# Mutating a minibinder against a C-type lectin domain-containing protein

The target is a C-type lectin domain-containing protein from Percomorphaceae.

Target sequence: MDTSEDHKSLKKKGSEHCLVGLDDPTPNVKVPRIEKTWEEALEHCRGNHGDLTSLLSETGNLLVQREIQDPTFTQQVWVGLRFLGDTWLWANGDPLEFQAWNQTGDPDQQCPVQKRCGALTKQGEWENRDCQEKLNFICNEIR

Starting binder: QKQRIKYLEEQLRDIELMIKMNEERIKEYKKDGKKKKAKKLERALKKFKKVYKKYKKKLKRAKAQ

Computed backbone of the complex, before any changes:
């Protein structure tokens, strides 16, 4: 009966609860430990065979939210959201159908004079922010 | 007005940068044989160029006022 203790012990490495599937199959994303403006972040991701991450579903949003929880990261991290013309767009051309804007961040097309880039908060909501702010950012990996 | 002209000029600069970065990425995808990914970005590039032309006209009109 004591063999189950060792299995449970091994499966709890580095996590407080169930580790099954959550630690190992991270999304194909990385948060570099450097802060950059939105444009610098896009160039960084593309220079490393990736792109600034698109958040296309609630599930994808939650998975990325998990990846930015390290307290050494900025409170918000850049994602591929950019306001161009009259609308928000993903930099890589993904369709913007899923949205997770916070209540106080107003992505309303009428008002974004200077905050024309989008970031993900540690709470999983999107905010518009000044594109010249230096934040951590999240790159997807392109296979 | 002057604020509108500045806003439109900033938007055009941002759009132009996005166009150039996507054109560069499309070339890389084609070089690597990733035709589906190149095609996806070519469609996005068309959208960005359309927005660029629209805002170029808006800027021209704003400067004429």

All structures and outcomes here are computed rather than measured, with each effect inferred by comparing predicted interfaces.

## R25K

If R25K is engineered into the starting binder, our first template, the target is predicted to find it an unchanged partner. Arg25, in the binder's first helix, hydrogen-bonds to the backbone of target Arg46 and Gly50. Lysine keeps the Arg46 bond and the positive charge but loses Gly50. The template stays.

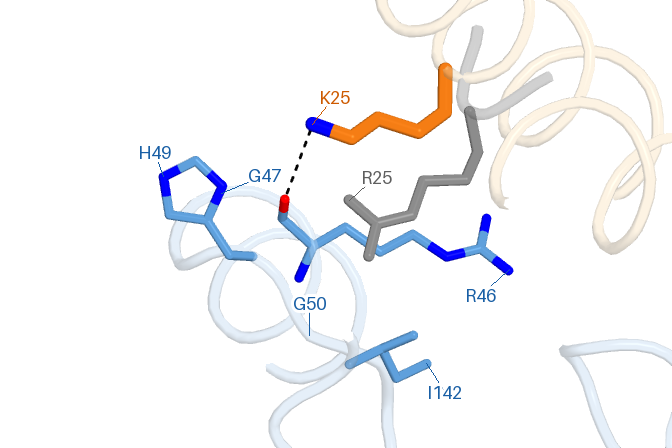
R25K near target Arg46 and Gly50, with the old side chain gray, the new one orange and target residues blue. These views use one predicted model apiece and draw its polar contacts as dashes; only those that persist from model to model count as bonds in the text.

## Y55F

For this binder, Y55F is predicted to help binding. Tyr55, in the second helix, hydrogen-bonds to the backbone of target Gly85. Phenylalanine cannot, but lies against both Gly85 and Asp86, suggesting that this loop suits a plain ring. Binder Tyr7 and Lys58 also engage Asp86, while Lys54 releases it and Gln11 loses target Arg116. Y55F enters the template.

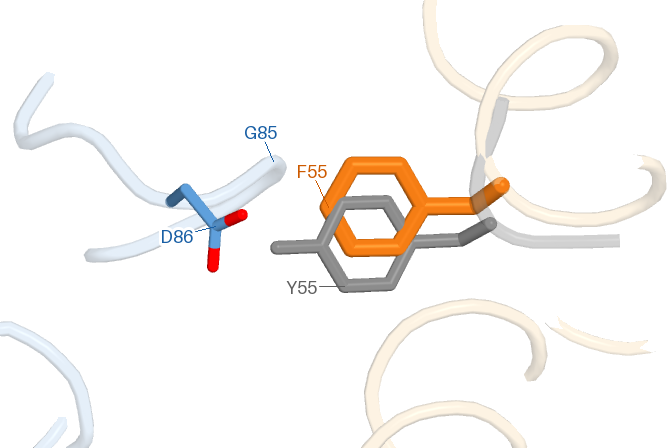
Y55F beside target Gly85 and Asp86.

## F48Y

With F48Y, the binder is expected to perform like the template. Either ring rests on target Leu89 from the second helix. The added hydroxyl bonds to the backbone of target Ala91, perhaps only repaying the cost of shedding water. Phe48 stays.

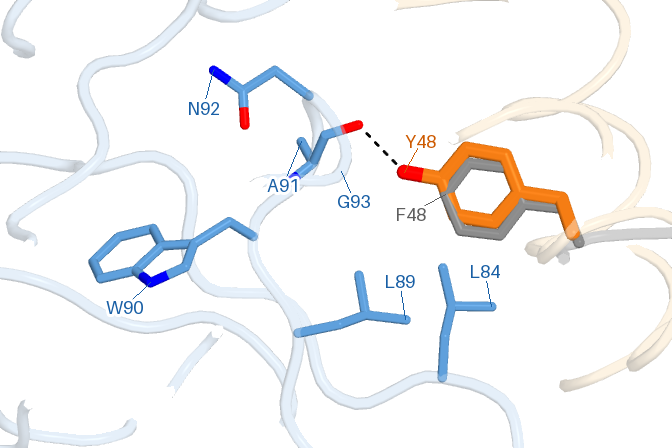
F48Y near target Leu89 and Ala91.

## Q11I

Given Q11I, the target should find the modelled binder a tighter partner. The first helix trades Gln11's hydrogen bond to the backbone of target Gly85 for a glancing contact, and target Asp86 switches from binder Tyr7 and Lys58 back to Lys54. These contacts do not explain the gain. Q11I is carried forward.

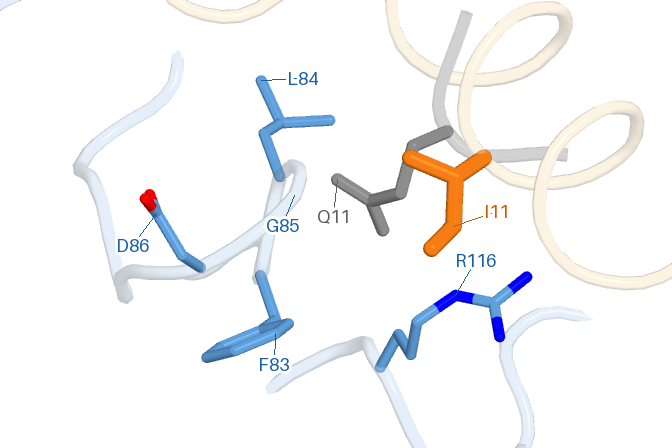
Q11I near target Gly85, Asp86 and Arg116.

## R25Y/V51M/K54R

Together, R25Y/V51M/K54R help predicted binding. Tyr25 still leans on target Arg46, giving up backbone hydrogen bonds but removing a clash of like charges. In the second helix, Met51 settles against target Leu84 and Gly85, which valine only grazed, and Arg54 preserves the salt bridge to target Asp86. Charge relief and fuller packing are both plausible causes, but neither is isolated. All three mutations are kept.

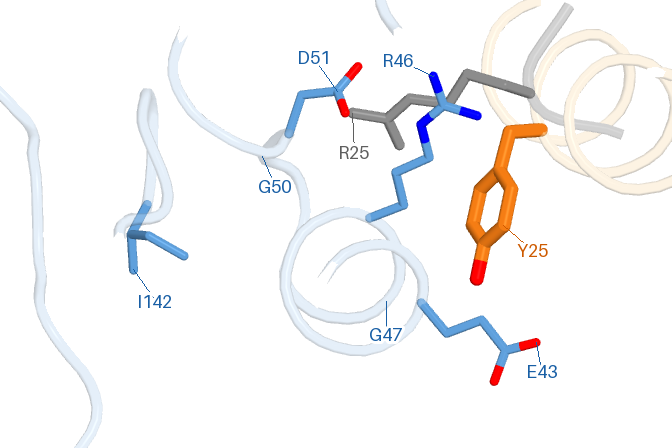
R25Y near target Arg46, Gly50 and Ile142.

## K37G

Carrying K37G, the binder matches the template in the prediction. Lys37, in the second helix, only brushes target His49, and glycine only brushes target Ile142, so there is probably little interaction to lose. The template keeps lysine.

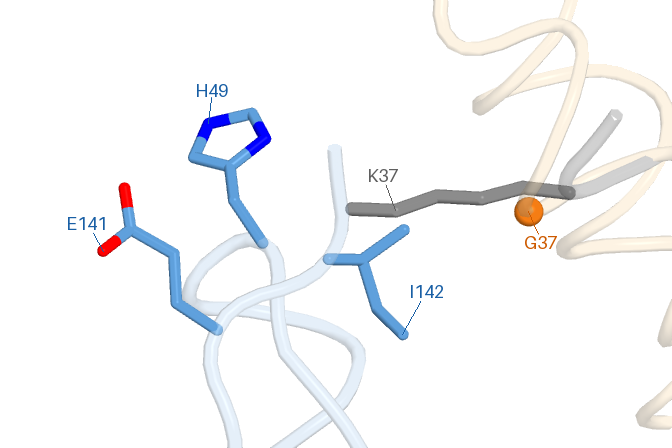
K37G near target His49 and Ile142.

## I11L/I15V

If I11L/I15V is introduced, the target is predicted to find the binder a looser partner. Leu11 sits more fully against target Gly85 than isoleucine does, and Val15 still meets target Leu84. The smaller valine may cover that leucine less well, though either mutation could be responsible. Neither is kept.

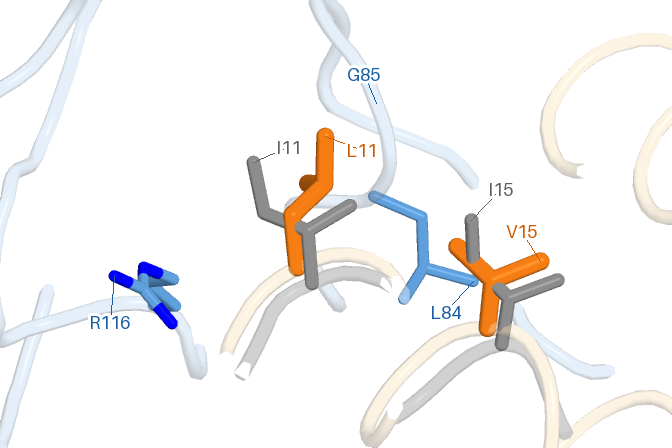
I11L and I15V near target Leu84, Gly85 and Arg116.

## I15L/M21F/E42Q

For this binder, I15L/M21F/E42Q is expected to hinder binding. Along the first helix, Leu15 retains target Leu84, and Phe21 retains target Leu42 and Glu43. Binder position 42 has no lasting target contact either way. Unchanged partners leave the loss unexplained, although a rigid ring may fit less well than flexible methionine. The template stands.

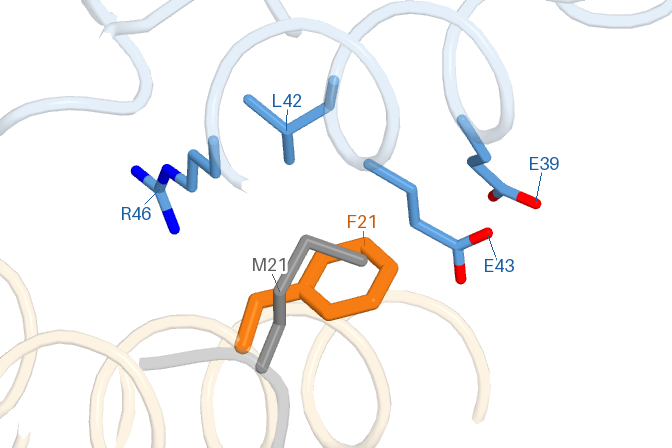
M21F near target Leu42 and Glu43.

## L17I/K37Y

The L17I/K37Y variant outperforms the template in the model. Ile17 rests on target Glu39, as leucine did. Tyr37, unlike the loosely engaged lysine, hydrogen-bonds to target Asp51 and Asn92 and lays its ring against Asp51 and Ile142. Nearby, binder Tyr29, Asp32 and Lys34 gain contacts too. Tyr37 seems the likelier contributor, but is not tested alone. Both mutations join the template.

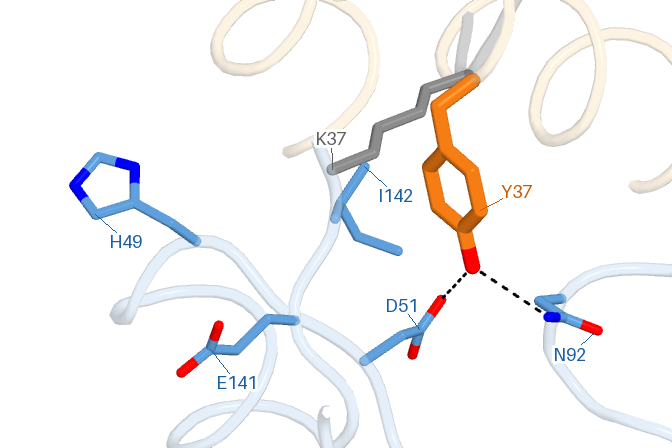
K37Y near target Asp51, Asn92 and Ile142.

## D14Y/I15F

With D14Y/I15F, the target is expected to find the binder a looser partner. Asp14, in the first helix, forms salt bridges with target Arg82 and Arg116 despite lying near target Glu39. Tyrosine merely skims these residues. Phe15 reaches target Leu84 and Gly85, while binder Met51 loses Leu84. Lost charge pairing, crowding or both may be the cost. Neither mutation is kept.

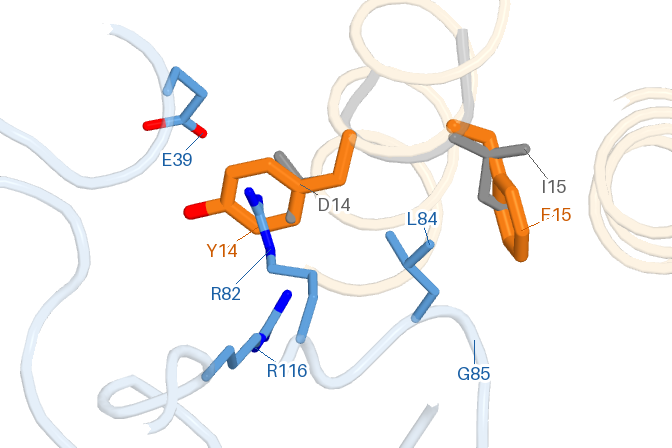
D14Y and I15F near target Arg82, Leu84 and Arg116.

## I11Q/Y29L

In the prediction, I11Q/Y29L helps binding. Restored Gln11 bonds to the backbone of target Gly85, and binder Tyr7 engages target Asp86 and Arg116. Leu29, in the first helix, gives up tyrosine's bond to target Gly50 and most of its contact with target Ile142. Since Q11I was favorable earlier, either position 11 depends on its context or Y29L supplies the gain; the contacts cannot settle this. Both are carried forward.

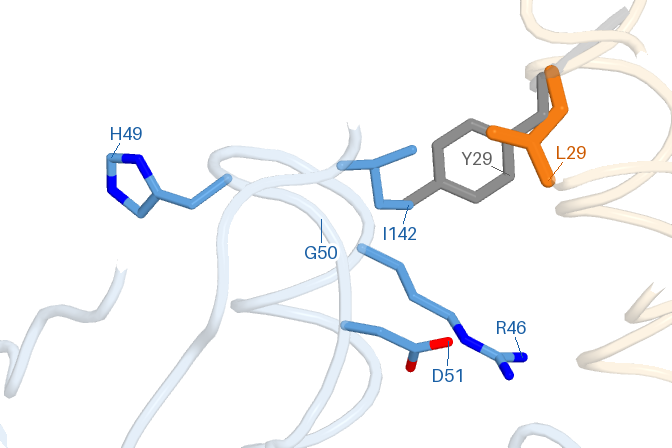
Y29L near target Gly50 and Ile142.

## K39R/A44M

The K39R/A44M variant is predicted to perform like the template. In the second helix, neither residue at position 39 holds on to the target. Met44 extends beyond alanine to target Leu89 and Gly93, but binder Phe48 loses Leu89 and Met18 loses target Ala91. The new packing may simply replace the old. The template is unchanged.

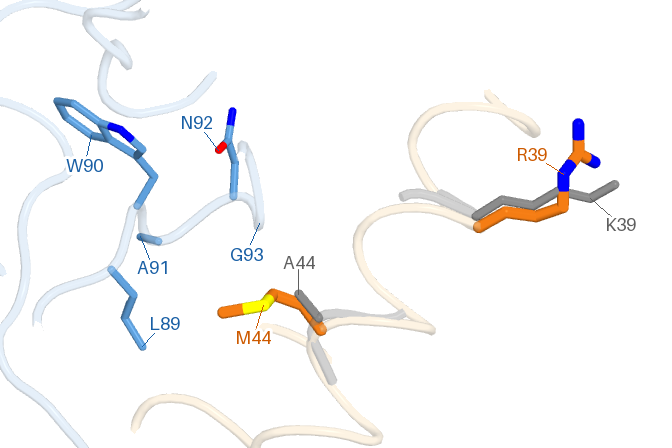
K39R and A44M, with target Leu89 and Gly93.

## Q11R/E28Q

If Q11R/E28Q is built in, the target should see an unchanged partner, by prediction. Arg11 leaves target Gly85 to lie against the like-charged target Arg116, which binder Tyr7 and Glu10 release. Binder Arg54 regains a salt bridge to target Asp86, possibly compensating. Gln28, in the first helix, loses only a faint contact with target Arg46. Neither mutation is adopted.

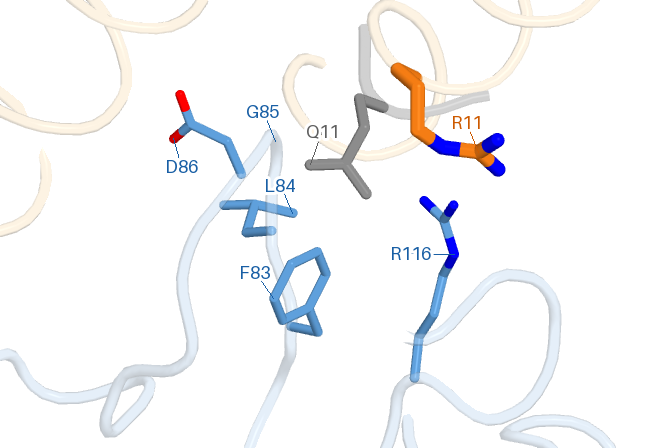
Q11R near target Gly85 and Arg116.

## Y7E/N22H

For this binder, Y7E/N22H is computed to be binding-neutral. Glu7 abandons tyrosine's contacts with target Asp86 and Arg116, and binder Glu10, Asp14 and Ile17 also lose contacts. Farther along that helix, His22 keeps asparagine's hydrogen bond to target Arg46 and adds one to the backbone of target Ala91. Gains and losses may cancel. The template stays.

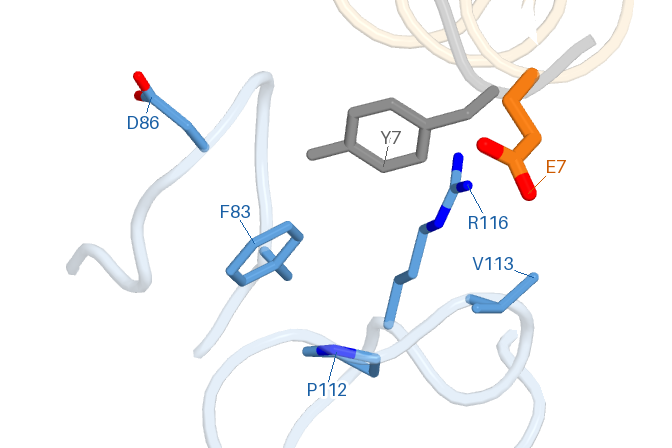
Y7E near target Asp86 and Arg116.

## E28K

With E28K, the modelled binder performs like the template. Glutamate just grazes target Arg46, and lysine grazes Arg46, Gly47 and His49. The position is probably too peripheral for charge reversal to matter. Glu28 remains.

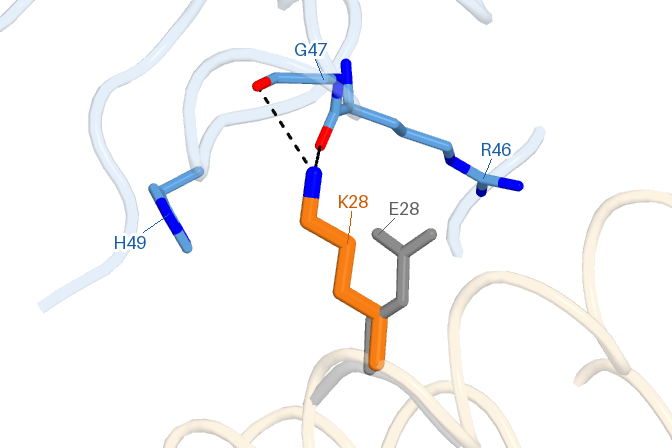
E28K near target Arg46, Gly47 and His49.

## Y25D/R54Y

Given Y25D/R54Y, the target is predicted to find the binder a looser partner. Asp25 gains a salt bridge to target Arg46, but forfeits the packing against target Ile142 and the backbone bond to target Gly50 that Tyr25 makes in this template. Tyr54 loses arginine's light contact with target Gly85. The ring's reach may be worth more than the charge pair, though the mutations are not separated. Neither is kept.

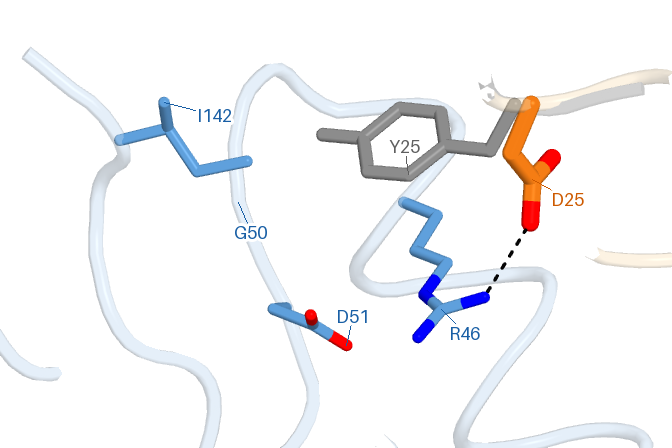
Y25D near target Arg46, Gly50 and Ile142.

## The resulting design and what the target wants

The best design is the I11Q/Y29L variant, which differs from the start by L17I/R25Y/Y29L/K37Y/V51M/K54R/Y55F. Its interface is confidently modelled, and it is predicted to bind far better than the starting binder.

Final binder: QKQRIKYLEEQLRDIEIMIKMNEEYIKELKKDGKKKYAKKLERALKKFKKMYKRFKKKLKRAKAQ

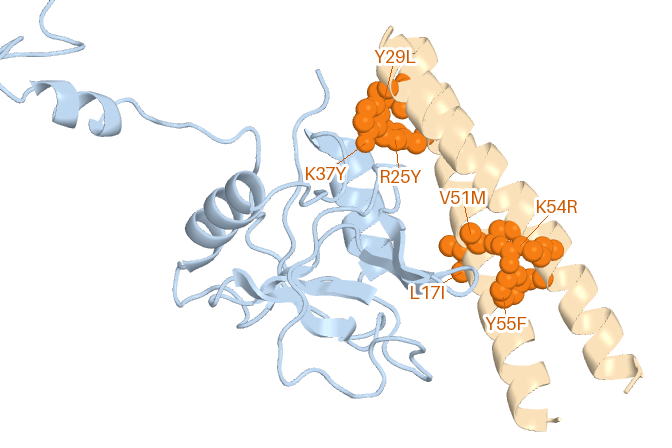
The final complex, with the target pale blue, the binder pale orange and side chains that differ from the start as orange spheres.

The predictions favor a nonpolar center. Binder Ile15, Met18, Phe48 and Met51 surround target Leu84, with Met18 also reaching target Trp38, Leu42 and Ala91, and Met21 covering target Leu42 and Glu43. Against target Gly85 and Asp86, phenylalanine is preferred to tyrosine at binder position 55, a preference tested on its own.

Around target Arg46, Asp51, Asn92 and Ile142, the models favor tyrosines at binder positions 25 and 37, which both pack and hydrogen-bond, although each arrived with other mutations. The favored design also pairs charges: binder Asp14 with target Arg82, Glu10 with target Arg116, Lys40 with target Asp94, and Lys58 with target Asp86. Binder position 28 appears tolerant, and position 11 shows no consistent preference.

The predictions argue against replacing binder Ile15, since every variant that does so fares worse, and against removing the acid at 14, putting a ring at 21 or shrinking Tyr25 to aspartate. All these cautions come from combined mutations. Nor do the predictions reward every added hydrogen bond or salt bridge, so weigh each new contact against what it displaces.